Interviewer: The target is a site-specific integrase from Sulfurimonas: MKIQRIKKSITEKEYKKLMAYARGDEDIKEFNQKRFFKIFSLLYYSGLRVNEITQIKYSHVDDIIQNGETVVISHKTKMERVLYFSESAIKEIKKYFTYAENELDNFCITSWGNPKKTFHEISLIQLVNKYMKQILGTGFTSHSFRQGLITEMGSRSVNPRIIQSFIGHKNINTTLGYIRPTEDDIKNSLVR

The starting minibinder is: MTFREKFIERLIELMREKLRAVIEEEGLDEDYDINGLAEDDAYDFIRNNGDDADEELEKLKAEQ

Predicted structure:
């Protein structure tokens, strides 16, 4: 089995660096800047895979803003799952999504000029990986967002089954593979 | 062939290379229309990054 480099996780610091980069780029066109904000705010707060955010419509975002939750289809299991959002997540997402009632059936992440055609998953992965490398450096990919979220939940001792349910992993071992206790975590967990 | 035509052709080629790299890195096994997607991505890049074809091409080359 080939040994893989450990991929880096996104924290709030890295997220803010991404958003500040796009905000400060004087040459970025408005469409691309708005798309950048939509992509990265969804990846950071939702725990969705890139191929799942290509399927997000403004109706999903409206659910998030109004109710703090939305229903998506998991890519791996093809089953529905509910995503939940904190008030701080809702406040941040609300900044970047503007839509009319007649746009609710439109995809949020599109290539230029066609709101009915979602951005293809491999193209979006390429675009995300390009920005991550350019802004944050090597080791950061579209997978870094889910890894960071799972790792943070694990470090707060969230039950792995809860993490599995939220993220939509079919096999709990996939979730456990992201949980990396420190030596201090082990020492602090001693009950005897 | 005009400079603009050569730039677009080169940009499409670069997009194909990047998309193939994504497919390999992600372990994807579907039969993608790579040529069509590369063309779409090249035009998306042009529309979002302005009219300076030479400068954008050099930026893309430097990323390899």
């Amino acid at each position: 089995m080939k040994i893989q480099r450990i991929k880096k996780s996104i924290t709030e610091k890295e997220y803010k660096k991404l958003m500040a980069y796009a905000r400060g780029d004087e040459d970025i066109k408005e469409f691309n800047q708005k798309r950048f904000f939509k992509i990265f705010s969804l990846l950071y707060y939702s725990g969705l895979r890139v191929n799942e955010i290509t399927q997000i419509k403004y109706s999903h975002v409206d659910d998030i803003i109004q109710n703090g939750e939305t229903v998506v289809i998991s890519h791996k299991t093809k089953m529905e799952r509910v995503l939940y959002f904190s008030e701080s997540a809702i406040k941040e997402i609300k900044k970047y999504f503007t839509y009319a009632e007649n746009e609710l059936d439109n995809f949020c992440i599109t290539s230029w000029g066609n709101p009915k055609k979602t951005f293809h998953e491999i193209s979006l992965i390429q675009l995300v990986n390009k920005y991550m490398k350019q802004i944050l450096g090597t080791g950061f990919t579209s997978h870094s967002f889910r890894q960071g979220l799972i790792t943070e939940m694990g470090s707060r001792s969230v039950n792995p089954r809860i993490i599995q349910s939220f993220i939509g992993h079919k096999n709990i071992n996939t979730t456990l593979g992201y949980i990396r206790p420190t030596e201090d975590d082990i020492k602090n967990s001693l009950v005897r | 062939m005009t400079f603009r035509e050569k730039f677009i052709e080169r940009l499409i080629e670069l997009m194909r290379e990047k998309l193939r790299a994504v497919i390999e890195e992600e372990g994807l096994d579907e039969d993608y229309d790579i040529n069509g997607l590369a063309e779409d991505d090249a035009y998306d890049f042009i529309r979002n990054n302005g009219d300076d074809a030479d400068e954008e091409l050099e930026k893309l080359k430097a990323e390899q």

All structures and binding effects here are computed predictions, not measurements.

Briefly: what do the binder replacements E26T and Y32L do to binding?

Designer: They impair predicted binding, so the start remains the parent sequence. Neither design is placed reliably on the target, leaving no contacts to explain the drop.

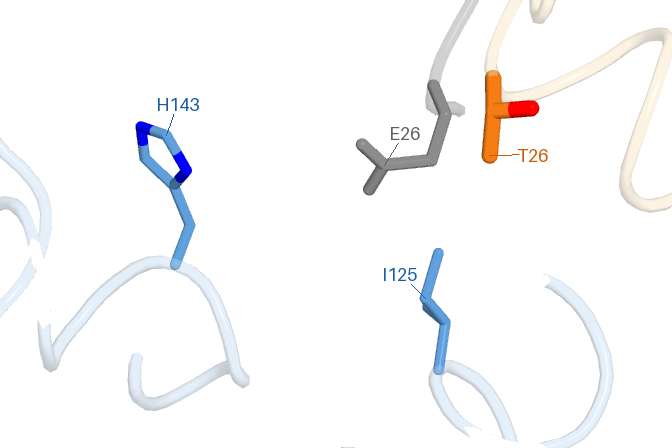
E26T near target I125 and H143, with the old side chain gray, the new one orange and target residues blue. Throughout, dashed lines are the polar contacts of just the one model drawn; the description keeps to bonds found in a majority of the models.

Interviewer: Do L28F and E63G leave binding unchanged?

Designer: No, predicted binding goes up, and both are kept. The binder now docks convincingly, with loop residue F28 against target I122 and I125, while G63 makes no lasting contact. The ring plausibly suits that hydrophobic patch, though neither replacement is tested alone.

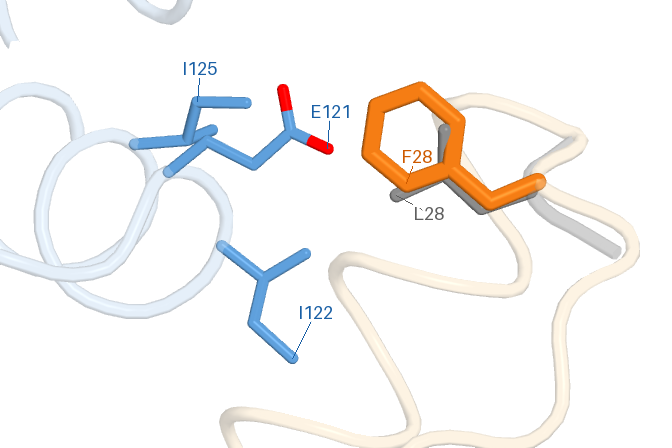
L28F with target E121, I122 and I125.

Interviewer: Is the V22E, R47D variant affinity-enhancing, affinity-reducing or neutral?

Designer: Strongly affinity-reducing in the prediction, so it is dropped. In the parent sequence, V22 in helix 1 nestles against target I122, I125 and Q126, and R47 in helix 2 lies on target W112. The variant has no reliable placement, perhaps because carboxylates are costly to bury against nonpolar surfaces.

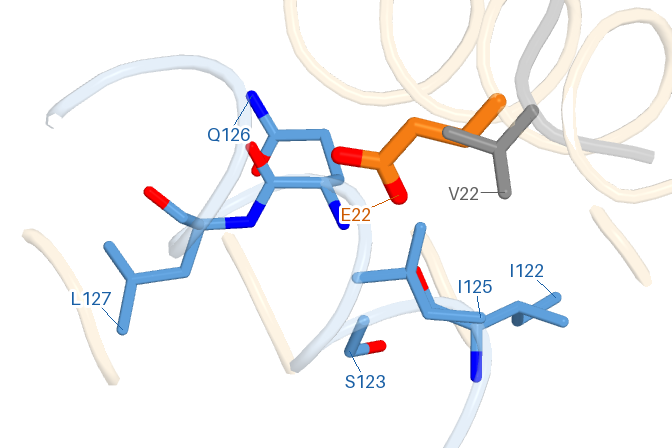
V22E overlaid on the parent's pose, with target I122, I125 and Q126.

Interviewer: Does Y43K with R47F represent an improvement?

Designer: Yes, a predicted improvement, and both carry forward. Binder K43 reaches target W112, where Y43 had no stable contact. F47 keeps the W112 contact and adds target F31. A ring and lysine's long carbon chain may both suit this aromatic patch.

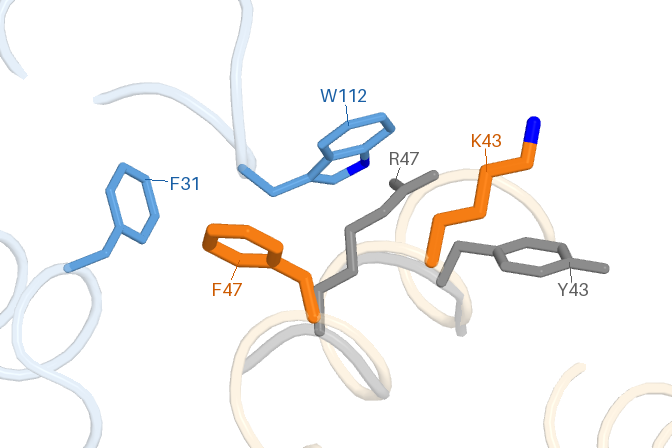
R47F and Y43K with target F31 and W112.

Interviewer: Briefly: K18N, D41T, D44L and N48V, and binding?

Designer: They severely impair modelled binding, and the parent sequence stays. Binder K18 touched target Q126, D41 hydrogen-bonded to target S123, and N48 met target N32. Binder D44 formed a salt bridge with target R35 and a hydrogen bond to the W112 backbone, neither possible for a leucine side chain. Disrupting these polar contacts may be why docking becomes uncertain.

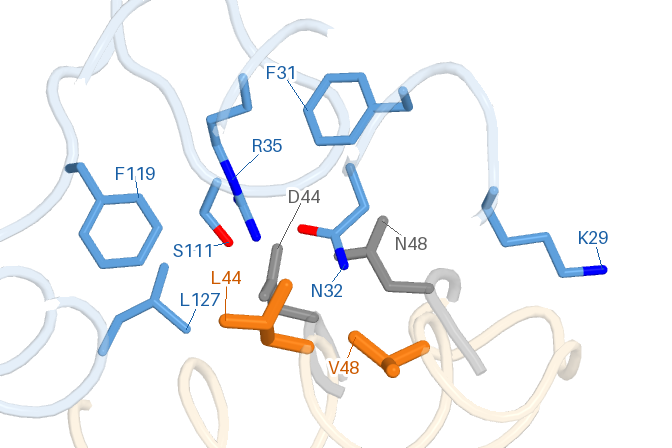
D44L and N48V overlaid on the parent's pose, with target F31, N32 and R35.

Interviewer: Do Y32E and L60V leave binding unchanged?

Designer: No, predicted binding falls sharply, with no dependable docking, so both are discarded. Binder Y32 lay against target H120 and I122 and hydrogen-bonded to E121, while L60 in helix 3 touched target K130. Glutamate removes the loop's ring and may repel E121.

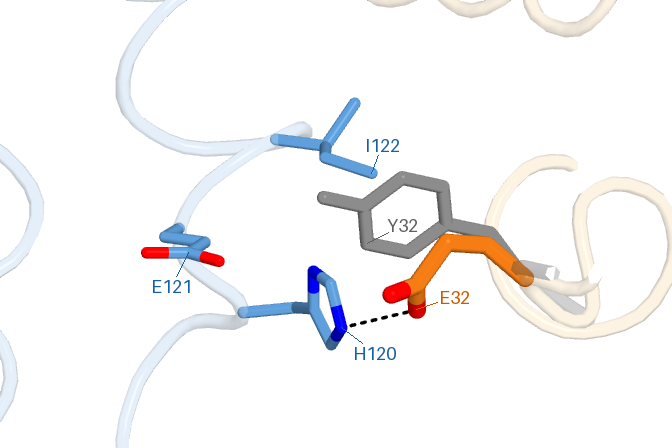
Y32E with target H120, E121 and I122.

Interviewer: How would you classify the K18Q, E30K, L37I, G50P variant?

Designer: Affinity-enhancing, by prediction, and it becomes the parent sequence. Binder E30 sat near the like charge of target E121, whereas K30 forms a salt bridge with it and hydrogen-bonds to target H75. P50 rests on target K29, which glycine only grazed. Q18 and I37 retain their predecessors' contacts, and binder E26 and Y32 gain packing on target I125 and E121, respectively. No single replacement can take the credit.

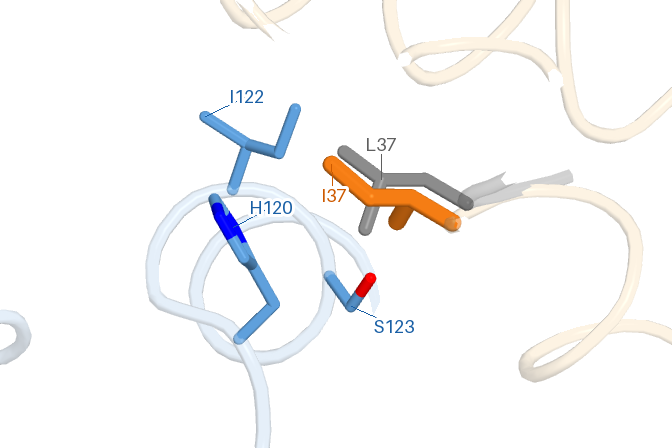
L37I with target H120, I122 and S123.

Interviewer: Is F3L with G63E an improvement?

Designer: No, predicted binding is about the same, and neither is kept. Both positions lie near the binder's ends and have no persistent target contact before or after. Elsewhere, binder Q18 gains a hydrogen bond to target Q126, while binder D51 approaches the like-charged target D27.

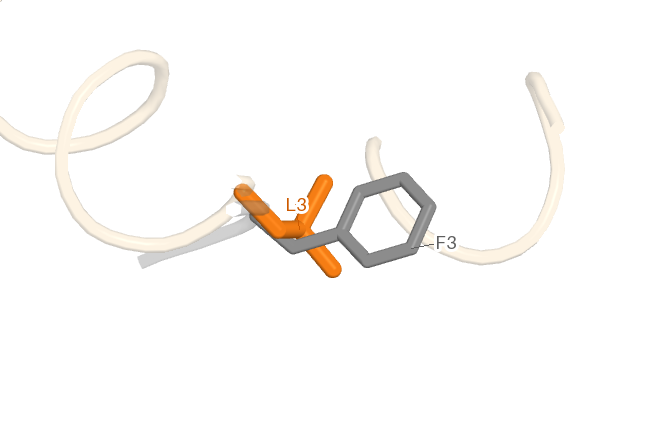
F3L, with no target residue close enough to draw.

Interviewer: Briefly: what about E26L, D44S and N48K?

Designer: They greatly impair predicted binding and are dropped. Binder E26 lay against target I125 and H143, hydrogen-bonding to the latter. D44 engaged target R35 and W112, and N48 touched target N32. The variant finds no clear placement, possibly because leucine cannot make that hydrogen bond and serine lacks the charge to pair with R35.

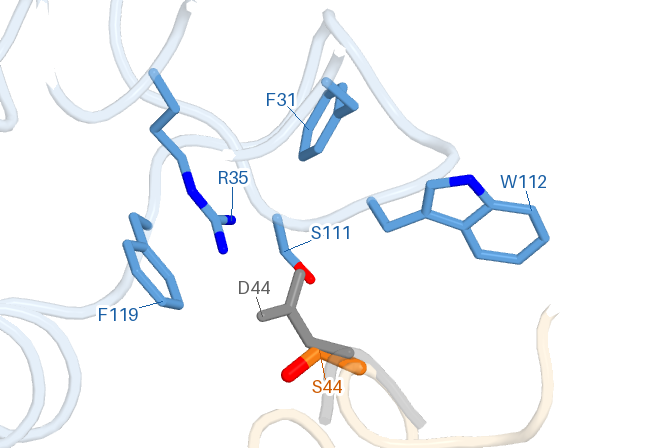
D44S overlaid on the parent's pose, with target F31, R35 and W112.

Interviewer: Do E26F, Y32T and F47Y leave binding unchanged?

Designer: No, computed binding drops steeply, so the parent sequence stands. Binder F26 meets target I125, T141 and H143, but without the hydrogen bond. T32 loses target E121 and only brushes I122, while Y47 keeps both aromatic partners. Binder K30 also loses its salt bridge, and I37 its contact with target I122. Added nonpolar contact apparently cannot make up for these losses.

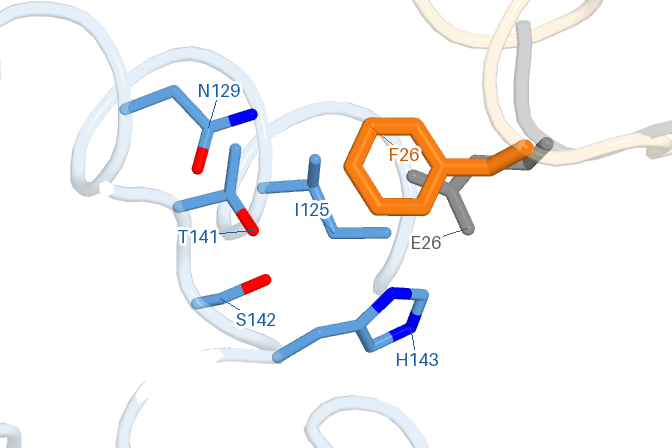
E26F with target I125, T141 and H143.

Interviewer: Classify the Q18M, E26L variant for me.

Designer: Strongly affinity-reducing in the model, and not retained. Binder M18 still touches target Q126. L26 keeps target I125 but loses H143 altogether, and binder V22 slips off target I122. This suggests the E26 hydrogen bond matters, although methionine may share the blame.

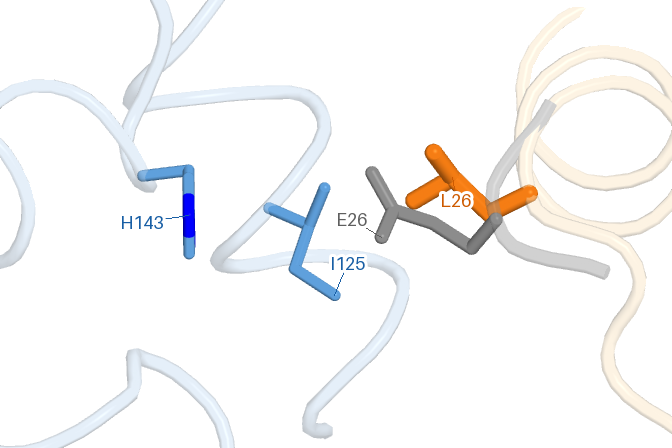
E26L with target I125 and H143.

Interviewer: Does the L19Y, E25D, D41T variant improve binding?

Designer: No, it is a large predicted regression and is set aside. Binder L19 fitted against target I122 and S123, E25 paired with target R5, and D41 hydrogen-bonded to S123. Tyrosine may crowd the interface and aspartate may fall short of R5, but the variant docks too uncertainly to tell.

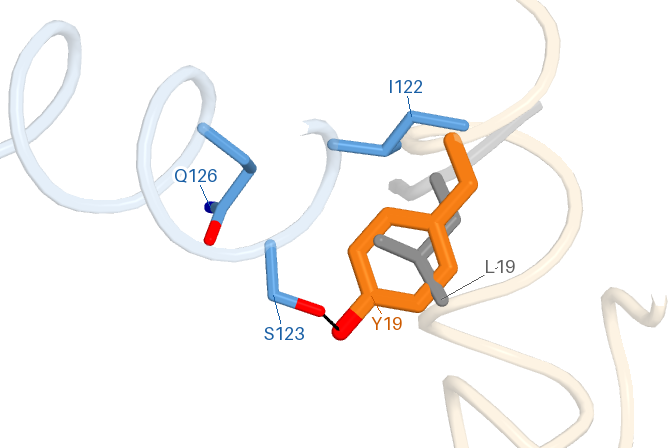
L19Y with target I122, S123 and Q126.

Interviewer: Briefly: Y32K and D40A, and binding?

Designer: They badly impair predicted binding, so neither stays. Binder K32 touches target I122 but loses tyrosine's hydrogen bond and packing with E121. A40 gives up a salt bridge to target K117. As in the Y32T variant, binder K30 loses its salt bridge and I37 leaves I122, hinting that tyrosine helps position its neighbours.

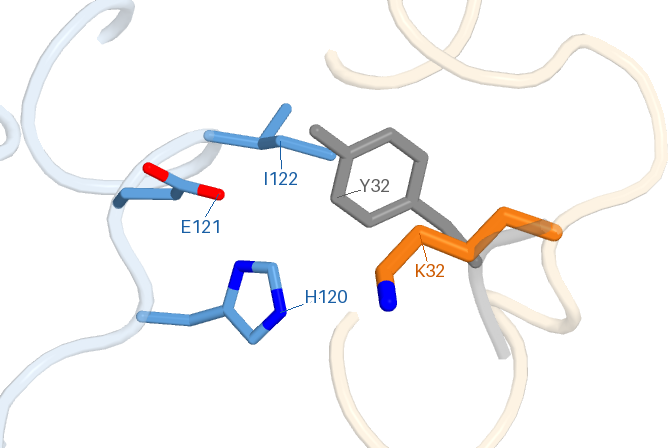
Y32K with target H120, E121 and I122.

Interviewer: Do L19V, V22L, I34V and D41E leave binding unchanged?

Designer: No, expected binding goes far down, and all are rejected. Binder V19 loses target S123, and positions 22, 23 and 34 all lose target I122, although E41 preserves the hydrogen bond to S123. Binder E26 also leaves target I125. These are conservative replacements, so the fit probably depends on shape as well as chemistry.

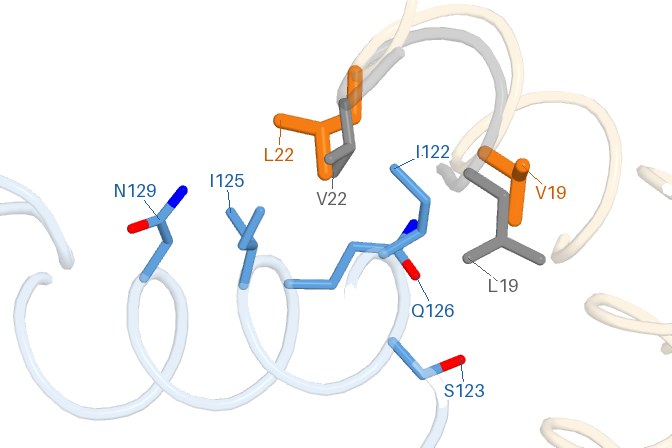
V22L and L19V with target I122, S123, I125 and Q126.

Interviewer: Is the I34L, L60F, G63E variant affinity-enhancing, affinity-reducing or neutral?

Designer: Affinity-enhancing, as modelled, making it the new parent sequence. Binder L34, like I34, only skims target I122, and positions 60 and 63 in helix 3 hold no target contact. Binder D51 moves near target D27, a like charge. These contacts do not explain the gain.

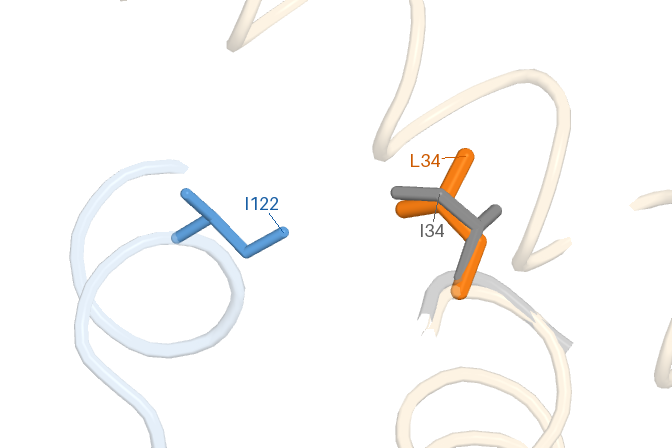
I34L with target I122.

Interviewer: Are R4K, K30E and F47H an improvement?

Designer: No, predicted binding is neither clearly better nor worse, and the parent sequence stays. Binder position 4 remains off the interface, and H47 keeps target W112 but loses F31. The salt bridges from binder K30 to target E121 and binder E25 to target R5 both disappear, suggesting neither is essential here.

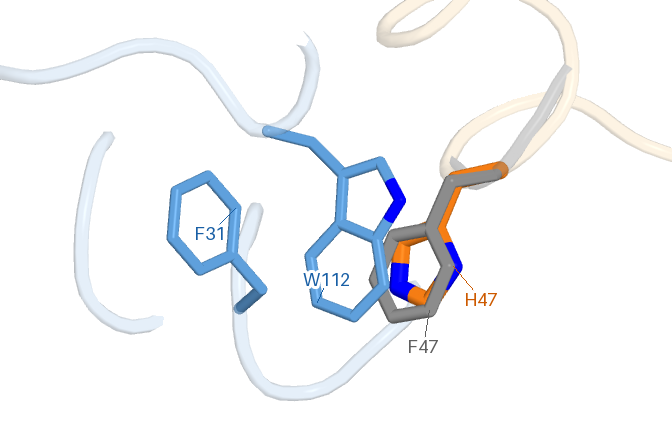
F47H with target F31 and W112.

Interviewer: Briefly: what do L34F and D40Y do?

Designer: They impair predicted binding heavily and are dropped. Binder F34 loses the glancing contact with target I122, while Y40 touches target N114, as D40 does in this parent sequence. Binder E26 loses packing on target H143, and I37 on target I122, so the bulkier rings may shift the fit.

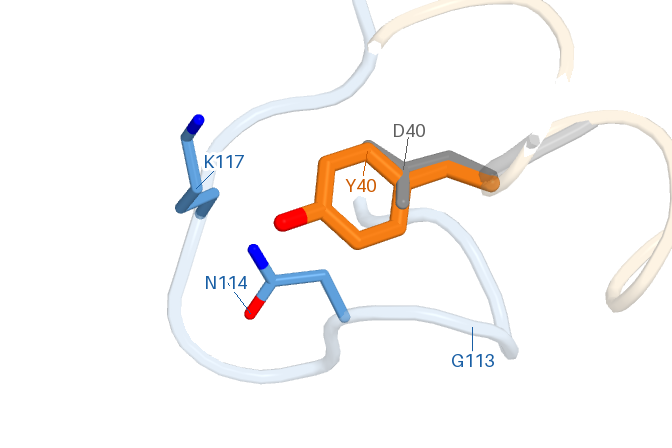
D40Y with target G113, N114 and K117.

Interviewer: Which design is best overall?

Designer: The one carrying K18Q, L28F, E30K, I34L, L37I, Y43K, R47F, G50P and L60F, with position 63 back to glutamate. Its interface is confidently modelled, and its predicted binding is far better than at the start: MTFREKFIERLIELMREQLRAVIEEEGFDKDYDLNGIAEDDAKDFIFNNPDDADEELEKFKAEQ

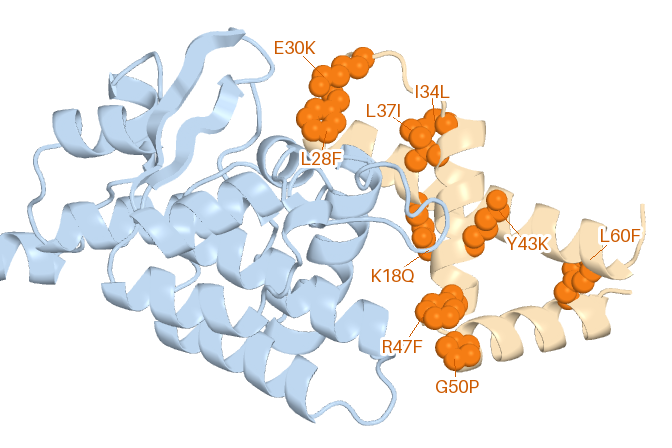
The final complex, with the target pale blue, the binder pale orange and side chains that differ from the start as orange spheres.

Interviewer: What does this target want from a binder?

Designer: The predictions favor closely fitted hydrophobic side chains around target I122 and I125, supplied by binder L19, V22, I23, F28 and I37. At target W112 they favor a ring at binder position 47, where histidine also appears tolerated.

Around those patches they favor specific polar partners: binder E26 for target H143, Y32 for target E121, D41 for target S123, and D44 for target R35 and the W112 backbone. The salt bridges from binder E25 and K30 look more dispensable.

Because replacements always come in groups, these preferences are inferences. The predictions argue against charge at binder position 22, resizing L19 or V22, making position 26 hydrophobic, removing the Y32 ring, or replacing the aspartates at 40, 41 and 44.